# Binder substitutions at the surface of a BppU N-terminal domain-containing protein

The target is a BppU N-terminal domain-containing protein from Halobacillus.

Target sequence: MQTILRFRQGDTRDAIKAVLKKDGNPVNLTGKTVLFYMSNGVEGYAEVIDAAAGVVMYPVEESMTTEEGVFYAEFKVVHEDGRKSTYPNNGFIPIRVIKGVK

Starting minibinder sequence: DNYGYKELDLDANHKEMSEEDEEKFAKYFKIFEKMMKEFYELEEDEYEKVEEAIEIIDELVEEAGKIASFQSIVNLFELLKEEMEEYLEEKEEQ

Predicted structure:
């Protein structure tokens, strides 16, 4: 089941927290780099909160919530050999930024 | 850490899609992108186009929703539909 992310335009107090799994098992992120990509062009390094449990966090940046609309995103893990794996593997993280009053 | 966390469990990665399903997913995604672009480029008072688009989304969601691995594109279509419905409701209040 996919989780939908919803933000208000201009919000920066939130963070995305994700558990990365493969075949139902948490991915061990020890020694690996995790990147976040969003369809509006935002990209950056995710913070690894619990490497053994596959837990990452991406703080919401102003550029992520400046424009209202529908967007999509993904995480990529860069392994030591330079190979990449994408989460979710067969889709995207759906995002809605809802228009703010100001 | 005083963040309001938006928590994801990305457990949709249990198995990779077949080549056939990847092609179907890509076709739905192209349709989604086209419909999204057309909606955001709408001029004023194009309500019939939005109503027609919602009907199309309902059909696509029903079709794609039969495939469990397609939930993310179903969710994207439903988000776009939510925005379209709000567009229509906003105009009705005027």
């Amino acid at each position: 089941m996919q989780t939908i992310l919803r933000f208000r335009q201009g919000d920066t107090r939130d963070a995305i927290k994700a558990v990365l799994k493969k075949d139902g098992n948490p991915v061990n992120l020890t020694g690996k780099t995790v990147l976040f990509y969003m369809s509006n062009g935002v990209e950056g390094y995710a913070e690894v909160i619990d490497a053994a449990a596959g837990v990452v966090m991406y703080p919401v940046e102003e550029s992520m919530t400046t424009e209202e609309g529908v967007f999509y995103a993904e995480f990529k893990v860069v392994h030591e050999d330079g190979r990449k794996s994408t989460y979710p593997n067969n889709g995207f993280i759906p995002i809605r930024v809802i228009k703010g009053v100001k | 850490d005083n963040y309001g966390y938006k928590e994801l469990d990305l457990d949709a990665n249990h198995k990779e899609m077949s080549e056939e399903d990847e092609e179907k997913f890509a076709k739905y995604f192209k349709i989604f992108e086209k419909m999204m672009k057309e909606f955001y480029e709408l001029e004023e008072d194009e309500y019939e186009k939005v109503e027609e688009a919602i009907e199309i989304i309902d059909e696509l969601v029903e079709e794609a929703g039969k495939i469990a691995s397609f939930q993310s594109i179903v969710n994207l279509f439903e988000l776009l539909k939510e925005e379209m419905e709000e567009y229509l409701e906003e105009k009705e209040e005027q």

All structures and binding effects described here are computed predictions, not measurements.

## Strand 1 and the helical face

The first design introduces K6→E, E33→D and M36→E into the starting binder, which serves as the template, and is predicted to be deleterious. In the template, binder K6 on strand 1 lies against target L5, F7 and D14, while on helix 1, E33 hydrogen-bonds to target Y72 and M36 covers target V70. The variant cannot be placed reliably, but carboxylates would plausibly suit neither acidic D14 nor nonpolar V70.

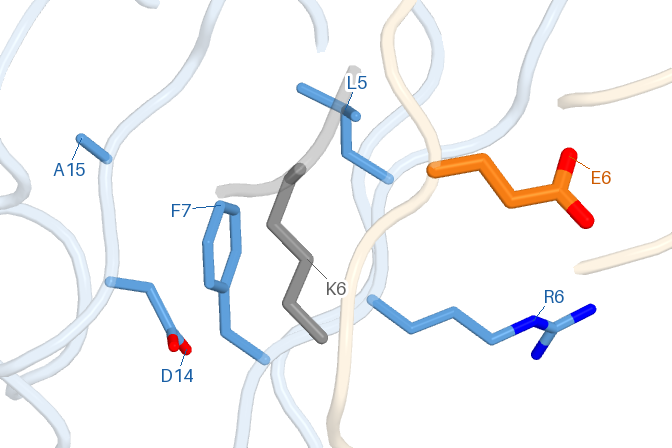
K6→E, laid onto the template's pose, with the old side chain gray, the new one orange and target L5, R6, F7, D14 and A15 blue. Here and below, any dashes link polar atoms that lie close in one sampled model; only those that persist from model to model count as bonds in the text.

Pairing N13→G, in the loop after strand 1, with L76→F in helix 3 is also predicted to be deleterious. The phenylalanine keeps the leucine's contacts with target Y72 and P94 and reaches target F92, yet binder F25 and F32 lose their hold on F92 and Y72, respectively. The larger ring may displace its neighbours, and glycine may loosen the loop despite new backbone hydrogen bonds nearby.

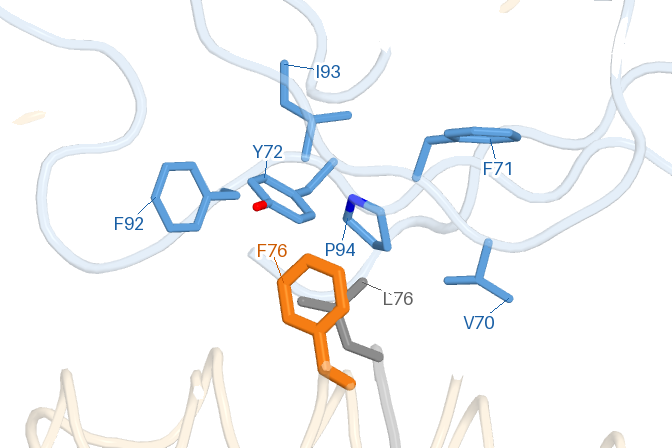
L76→F beside target Y72, F92 and P94.

In strand 1, L8→W with L10→Q has a deleterious predicted effect. Both leucines occupy a hydrophobic stretch of the target that includes I16, A18, L20, F75 and I93. Tryptophan loses target I16 and A18, and glutamine makes no lasting contact, suggesting that this surface is sensitive to bulk, polarity or both.

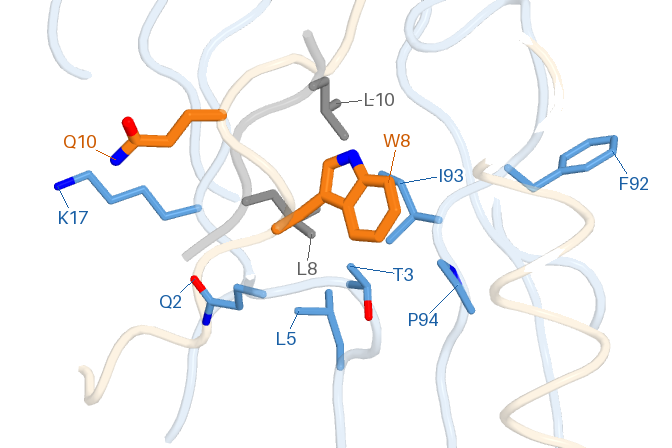
L8→W and L10→Q with target T3, L5, K17, I93 and P94.

The combination of L8→G, N13→E and N75→D is predicted to be deleterious. Binder E13 gains contacts with target K21, G24 and N89, and binder D75 stays against target I4 and P94. Glycine, however, gives up both the packing and the backbone pairing of L8, which probably outweighs the gains in the loop.

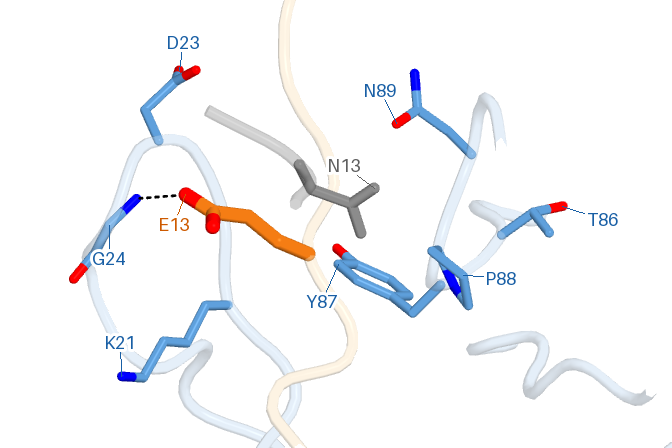
N13→E near target K21, G24 and N89.

K6→I and E82→Q together are predicted to be strongly deleterious, and no dependable binding mode emerges. Isoleucine lacks the amine that can bond to the backbone of target R6, while glutamine in helix 3 cannot preserve the salt bridges to target R6 and R96. Either loss could be responsible.

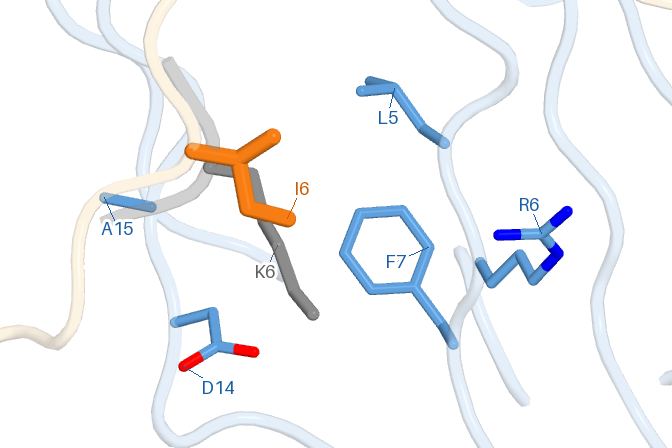
K6→I beside target L5, R6, F7 and D14.

A design carrying E7→F, Y40→F and E82→R is likewise predicted to be strongly deleterious. In the template, binder E7 rests on target K17, and binder Y40 hydrogen-bonds to the backbone of target V70. The variant's placement is uncertain, but the charge reversal at position 82 is a reasonable suspect, since it would face target R6 and R96.

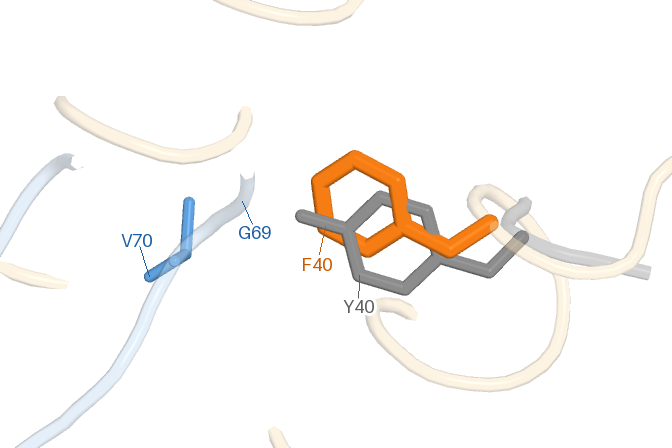
Y40→F, laid onto the template's pose, with target G69 and V70.

For Y3→F, Y5→N and N13→F, the predicted effect is again strongly deleterious. The template's two tyrosines cover a patch around target A15, with binder Y5 extending to target K17 and M57, whereas binder N13 only grazes the target. Losing the ring at position 5 may matter most, although no trustworthy model of the complex is available to confirm it.

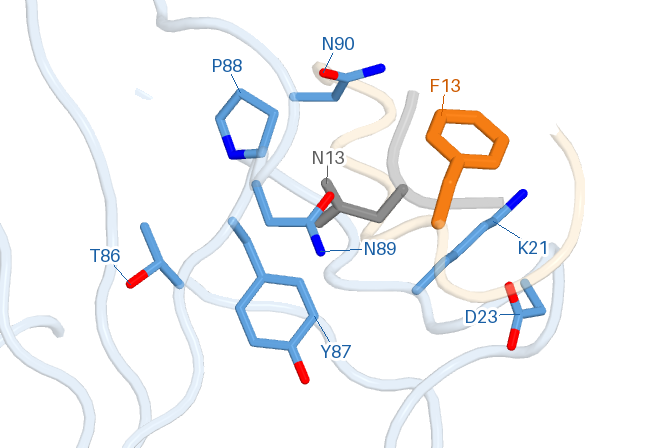
N13→F near target D23, N89 and N90.

F29→L with N75→D is predicted to be neutral, and the template is retained. Leucine in helix 1 still meets target Y72 and F92, so an aromatic ring seems dispensable there. Binder D75 exchanges target I4 and P94 for M1. New bonds from binder H14 to target N89 and N90 may offset contacts lost by binder K6.

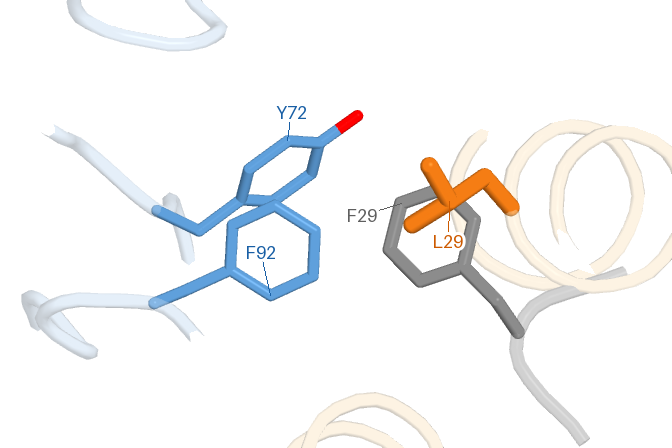
F29→L against target Y72 and F92.

Combining L8→I, F25→L and L76→Y is predicted to be strongly deleterious and leaves the binder without a well-defined position. All three original residues make hydrophobic contacts, with target I93, F92 and P94, respectively, among others. Their replacements remain largely hydrophobic, which suggests that shape matters too, though the individual effects cannot be separated.

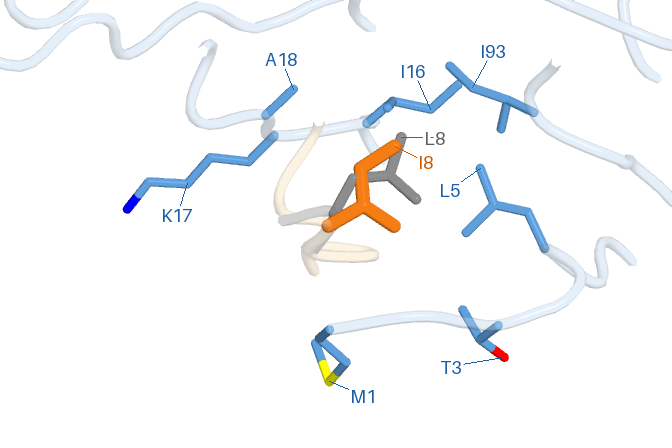
L8→I among target L5, I16, A18 and I93.

With K6→N and F29→Y, the design is predicted to be strongly deleterious. Asparagine removes the lysine's reach and charge near target D14, and tyrosine adds a hydroxyl to a ring that lay against target Y72 and F92. As in both earlier designs replacing binder K6, no reliable complex is obtained, which implicates the lysine without isolating it.

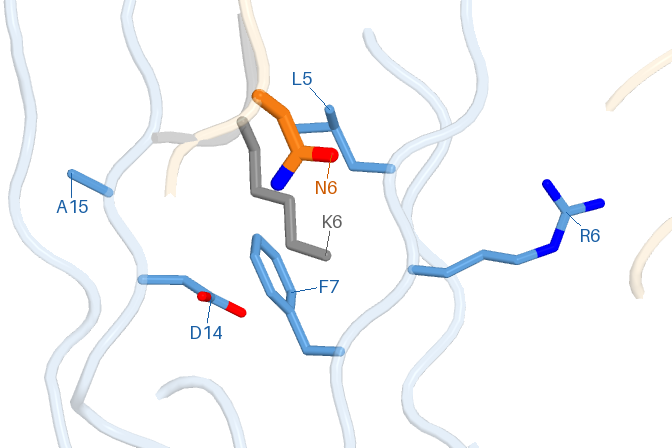
K6→N beside target R6, F7 and D14.

## The end of strand 1 and the interface rim

A12→R together with Y40→N is predicted to be beneficial, and this design becomes the template. Where alanine made no persistent contact, binder R12 pairs its backbone with target K21 and D23, lies along target S85, Y87 and N89, and hydrogen-bonds to the backbone of target T86. Arginine suits such a site by offering a long stem for packing and a polar tip. Binder N40 loses the bond to target V70, so the arginine is the likelier source of the gain.

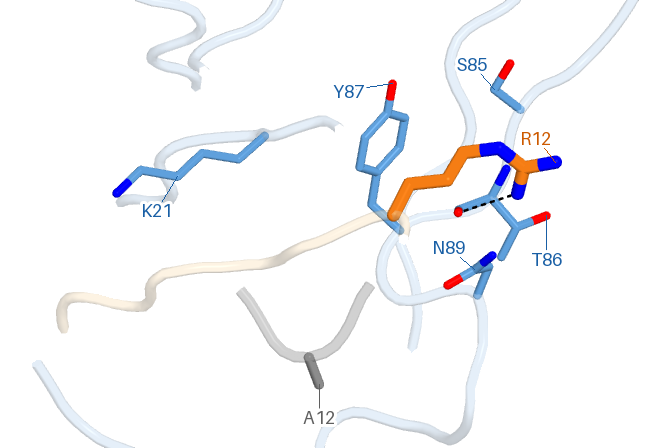
A12→R, with the earlier binder laid onto the new pose, among target K21, S85, T86, Y87 and N89.

Adding H14→S, E33→K and N75→F is also predicted to be beneficial, and all three pass into the template. Binder S14 keeps a backbone hydrogen bond to target D23 and adds another through its hydroxyl. Binder F75 presents a nonpolar ring to target I4 and P94 and also reaches target Q2. These gains apparently compensate for binder K33, which loses the glutamate's hydrogen bond to target Y72.

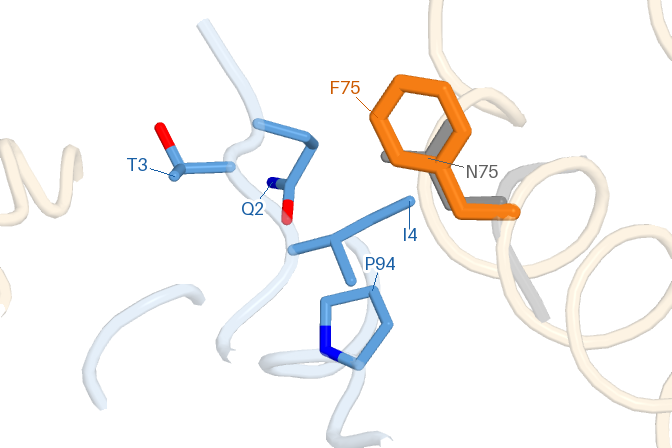
N75→F against target Q2, T3, I4 and P94.

On this template, Y3→H, R12→Q and M17→T are predicted to be deleterious. Glutamine preserves most of the arginine's interactions, losing only target S85. The two loop substitutions give up more: binder H3 leaves target D14, A15 and P59, and binder T17 no longer reaches target N90. Reduced packing at both ends of the strand is a plausible cause.

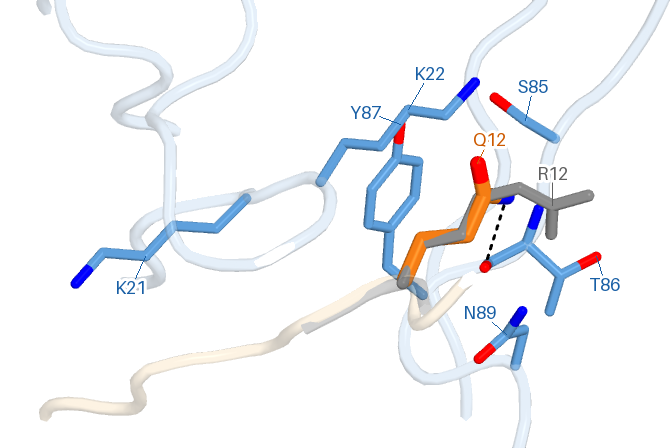
R12→Q with target K21, S85, T86, Y87 and N89.

## Along strand 1 and the flanking helices

Y5→N combined with L10→Q has a strongly deleterious predicted effect. Binder N5 loses target K17 and only brushes A15, and neighbouring binder K6 loses contacts with target R6, F7 and D14. Glutamine keeps the backbone pairing but sets a polar amide against target L20, F75, Y87 and I93, where shedding water is probably costly.

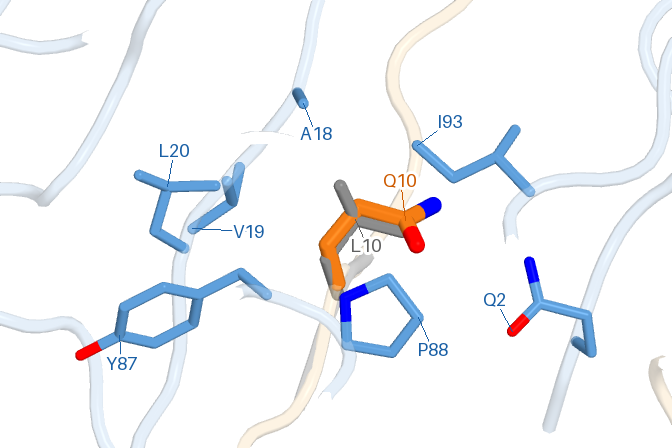
L10→Q among target A18, V19, L20, Y87 and I93.

The set Y5→R, K15→L and F75→W is predicted to be strongly deleterious as well. Arginine abandons the tyrosine's site on target A15 and K17, perhaps repelled by that lysine. Binder W75 still covers target I4 and P94, and position 15 remains marginal to the interface, so the evidence again points toward binder Y5.

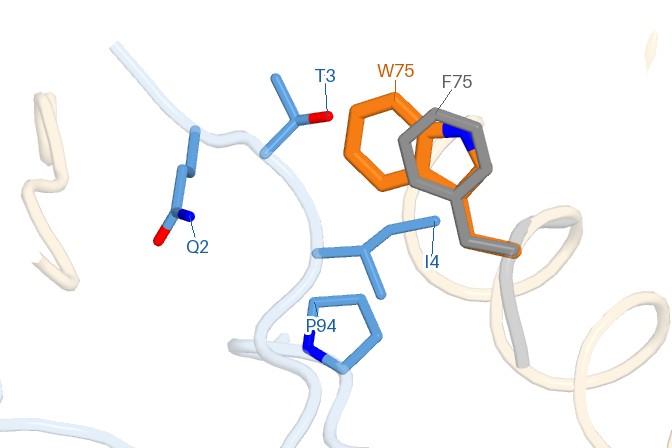
F75→W beside target Q2, T3, I4 and P94.

Introducing L8→K and N13→H is predicted to be deleterious. Histidine retains the loop's backbone bond to target N89. Lysine maintains strand pairing and hydrogen-bonds to target T3, but leaves target I16, A18 and I93. The new polar bond appears to be poor compensation for that hydrophobic packing.

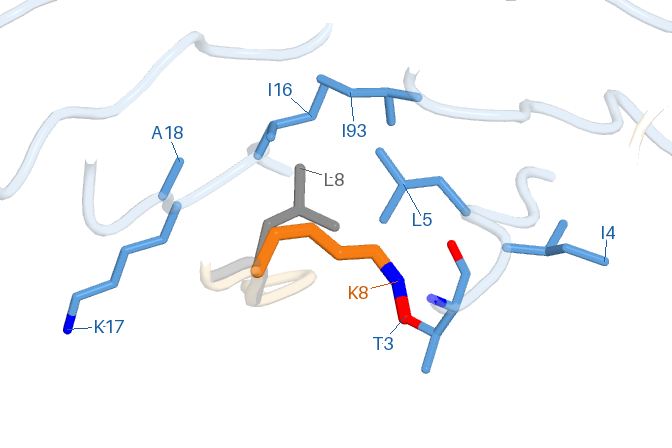
L8→K with target T3, L5, I16, A18 and I93.

The design with G4→A, N40→K and I73→V is predicted to be beneficial and replaces the template. Alanine preserves backbone pairing with target R13 and A15 while adding a contact with target D14, consistent with room for a methyl group. Binder K40 turns an unengaged position into a salt bridge with target E67. Position 73 has no stable contact before or after, so contacts cannot explain any contribution it makes.

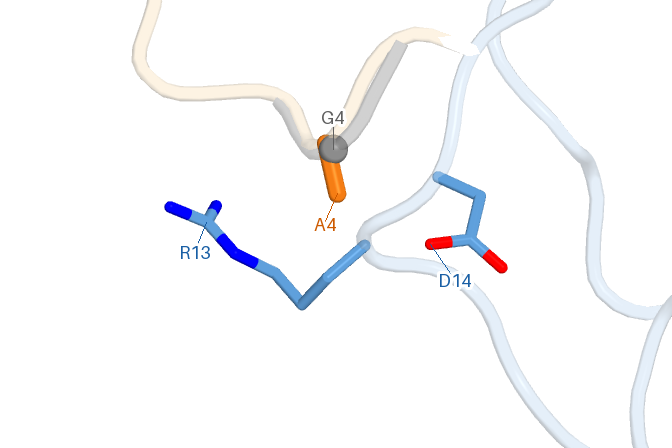
G4→A beside target R13 and D14.

L8→G with E16→A is predicted to be deleterious. Loop position 16 makes no lasting contact in either form. Glycine here keeps the backbone bonds to target K17 and V19 but loses the packing against target L5, I16, A18 and I93, suggesting that strand pairing alone cannot stand in for the leucine.

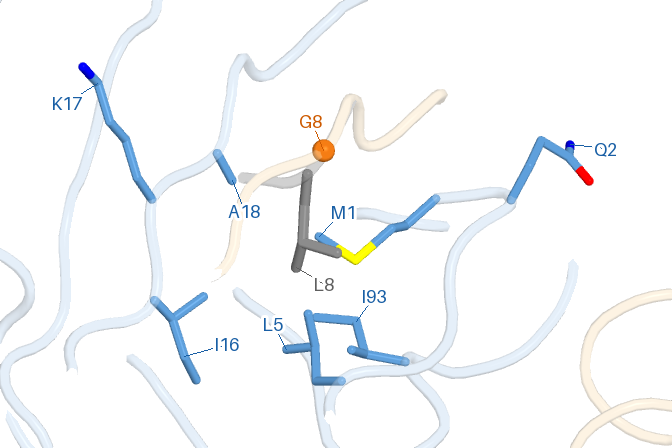
L8→G among target L5, I16, K17, A18 and I93.

## The interface as a whole

The best design carries G4→A, A12→R, H14→S, E33→K, Y40→K (by way of asparagine), I73→V and N75→F. Relative to the starting binder, these substitutions together are predicted to be strongly beneficial, and the interface is modelled with confidence.

Final sequence: DNYAYKELDLDRNSKEMSEEDEEKFAKYFKIFKKMMKEFKELEEDEYEKVEEAIEIIDELVEEAGKIASFQSVVFLFELLKEEMEEYLEEKEEQ

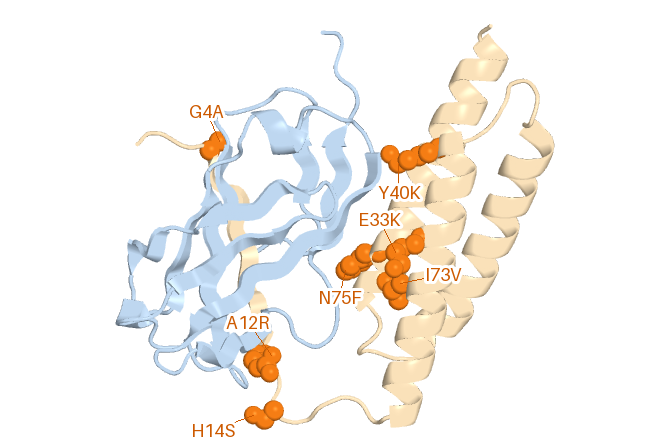
The final complex, with the target pale blue, the binder pale orange and side chains that differ from the start as orange spheres.

The predictions favor a binder strand that pairs with the target backbone from R13 to D23 and anchors that pairing with well-fitted side chains. On the binder, these are an aromatic Y5 over target A15 and K17, a long, positive K6 near target D14, and leucines at positions 8 and 10 on the hydrophobic surface around target A18 and I93. Toward the strand's ends, the favored design has a packed Y3, a small A4, a far-reaching R12 and an S14 that bonds to target D23.

On the helices, the predictions favor nonpolar side chains at binder positions 25, 29, 32, 36, 75, 76 and 79, covering target I4, V70, Y72, F92 and P94. Complementary charges border this patch, with binder K40 facing target E67, binder E82 facing target R6 and R96, and binder E86 also meeting R96.

Because every design changes several residues, preferences at single positions remain inferences. The most consistent ones argue against replacing binder Y5 or K6, changing the size, shape or charge of L8, making L10 polar, or removing the negative charge of E82.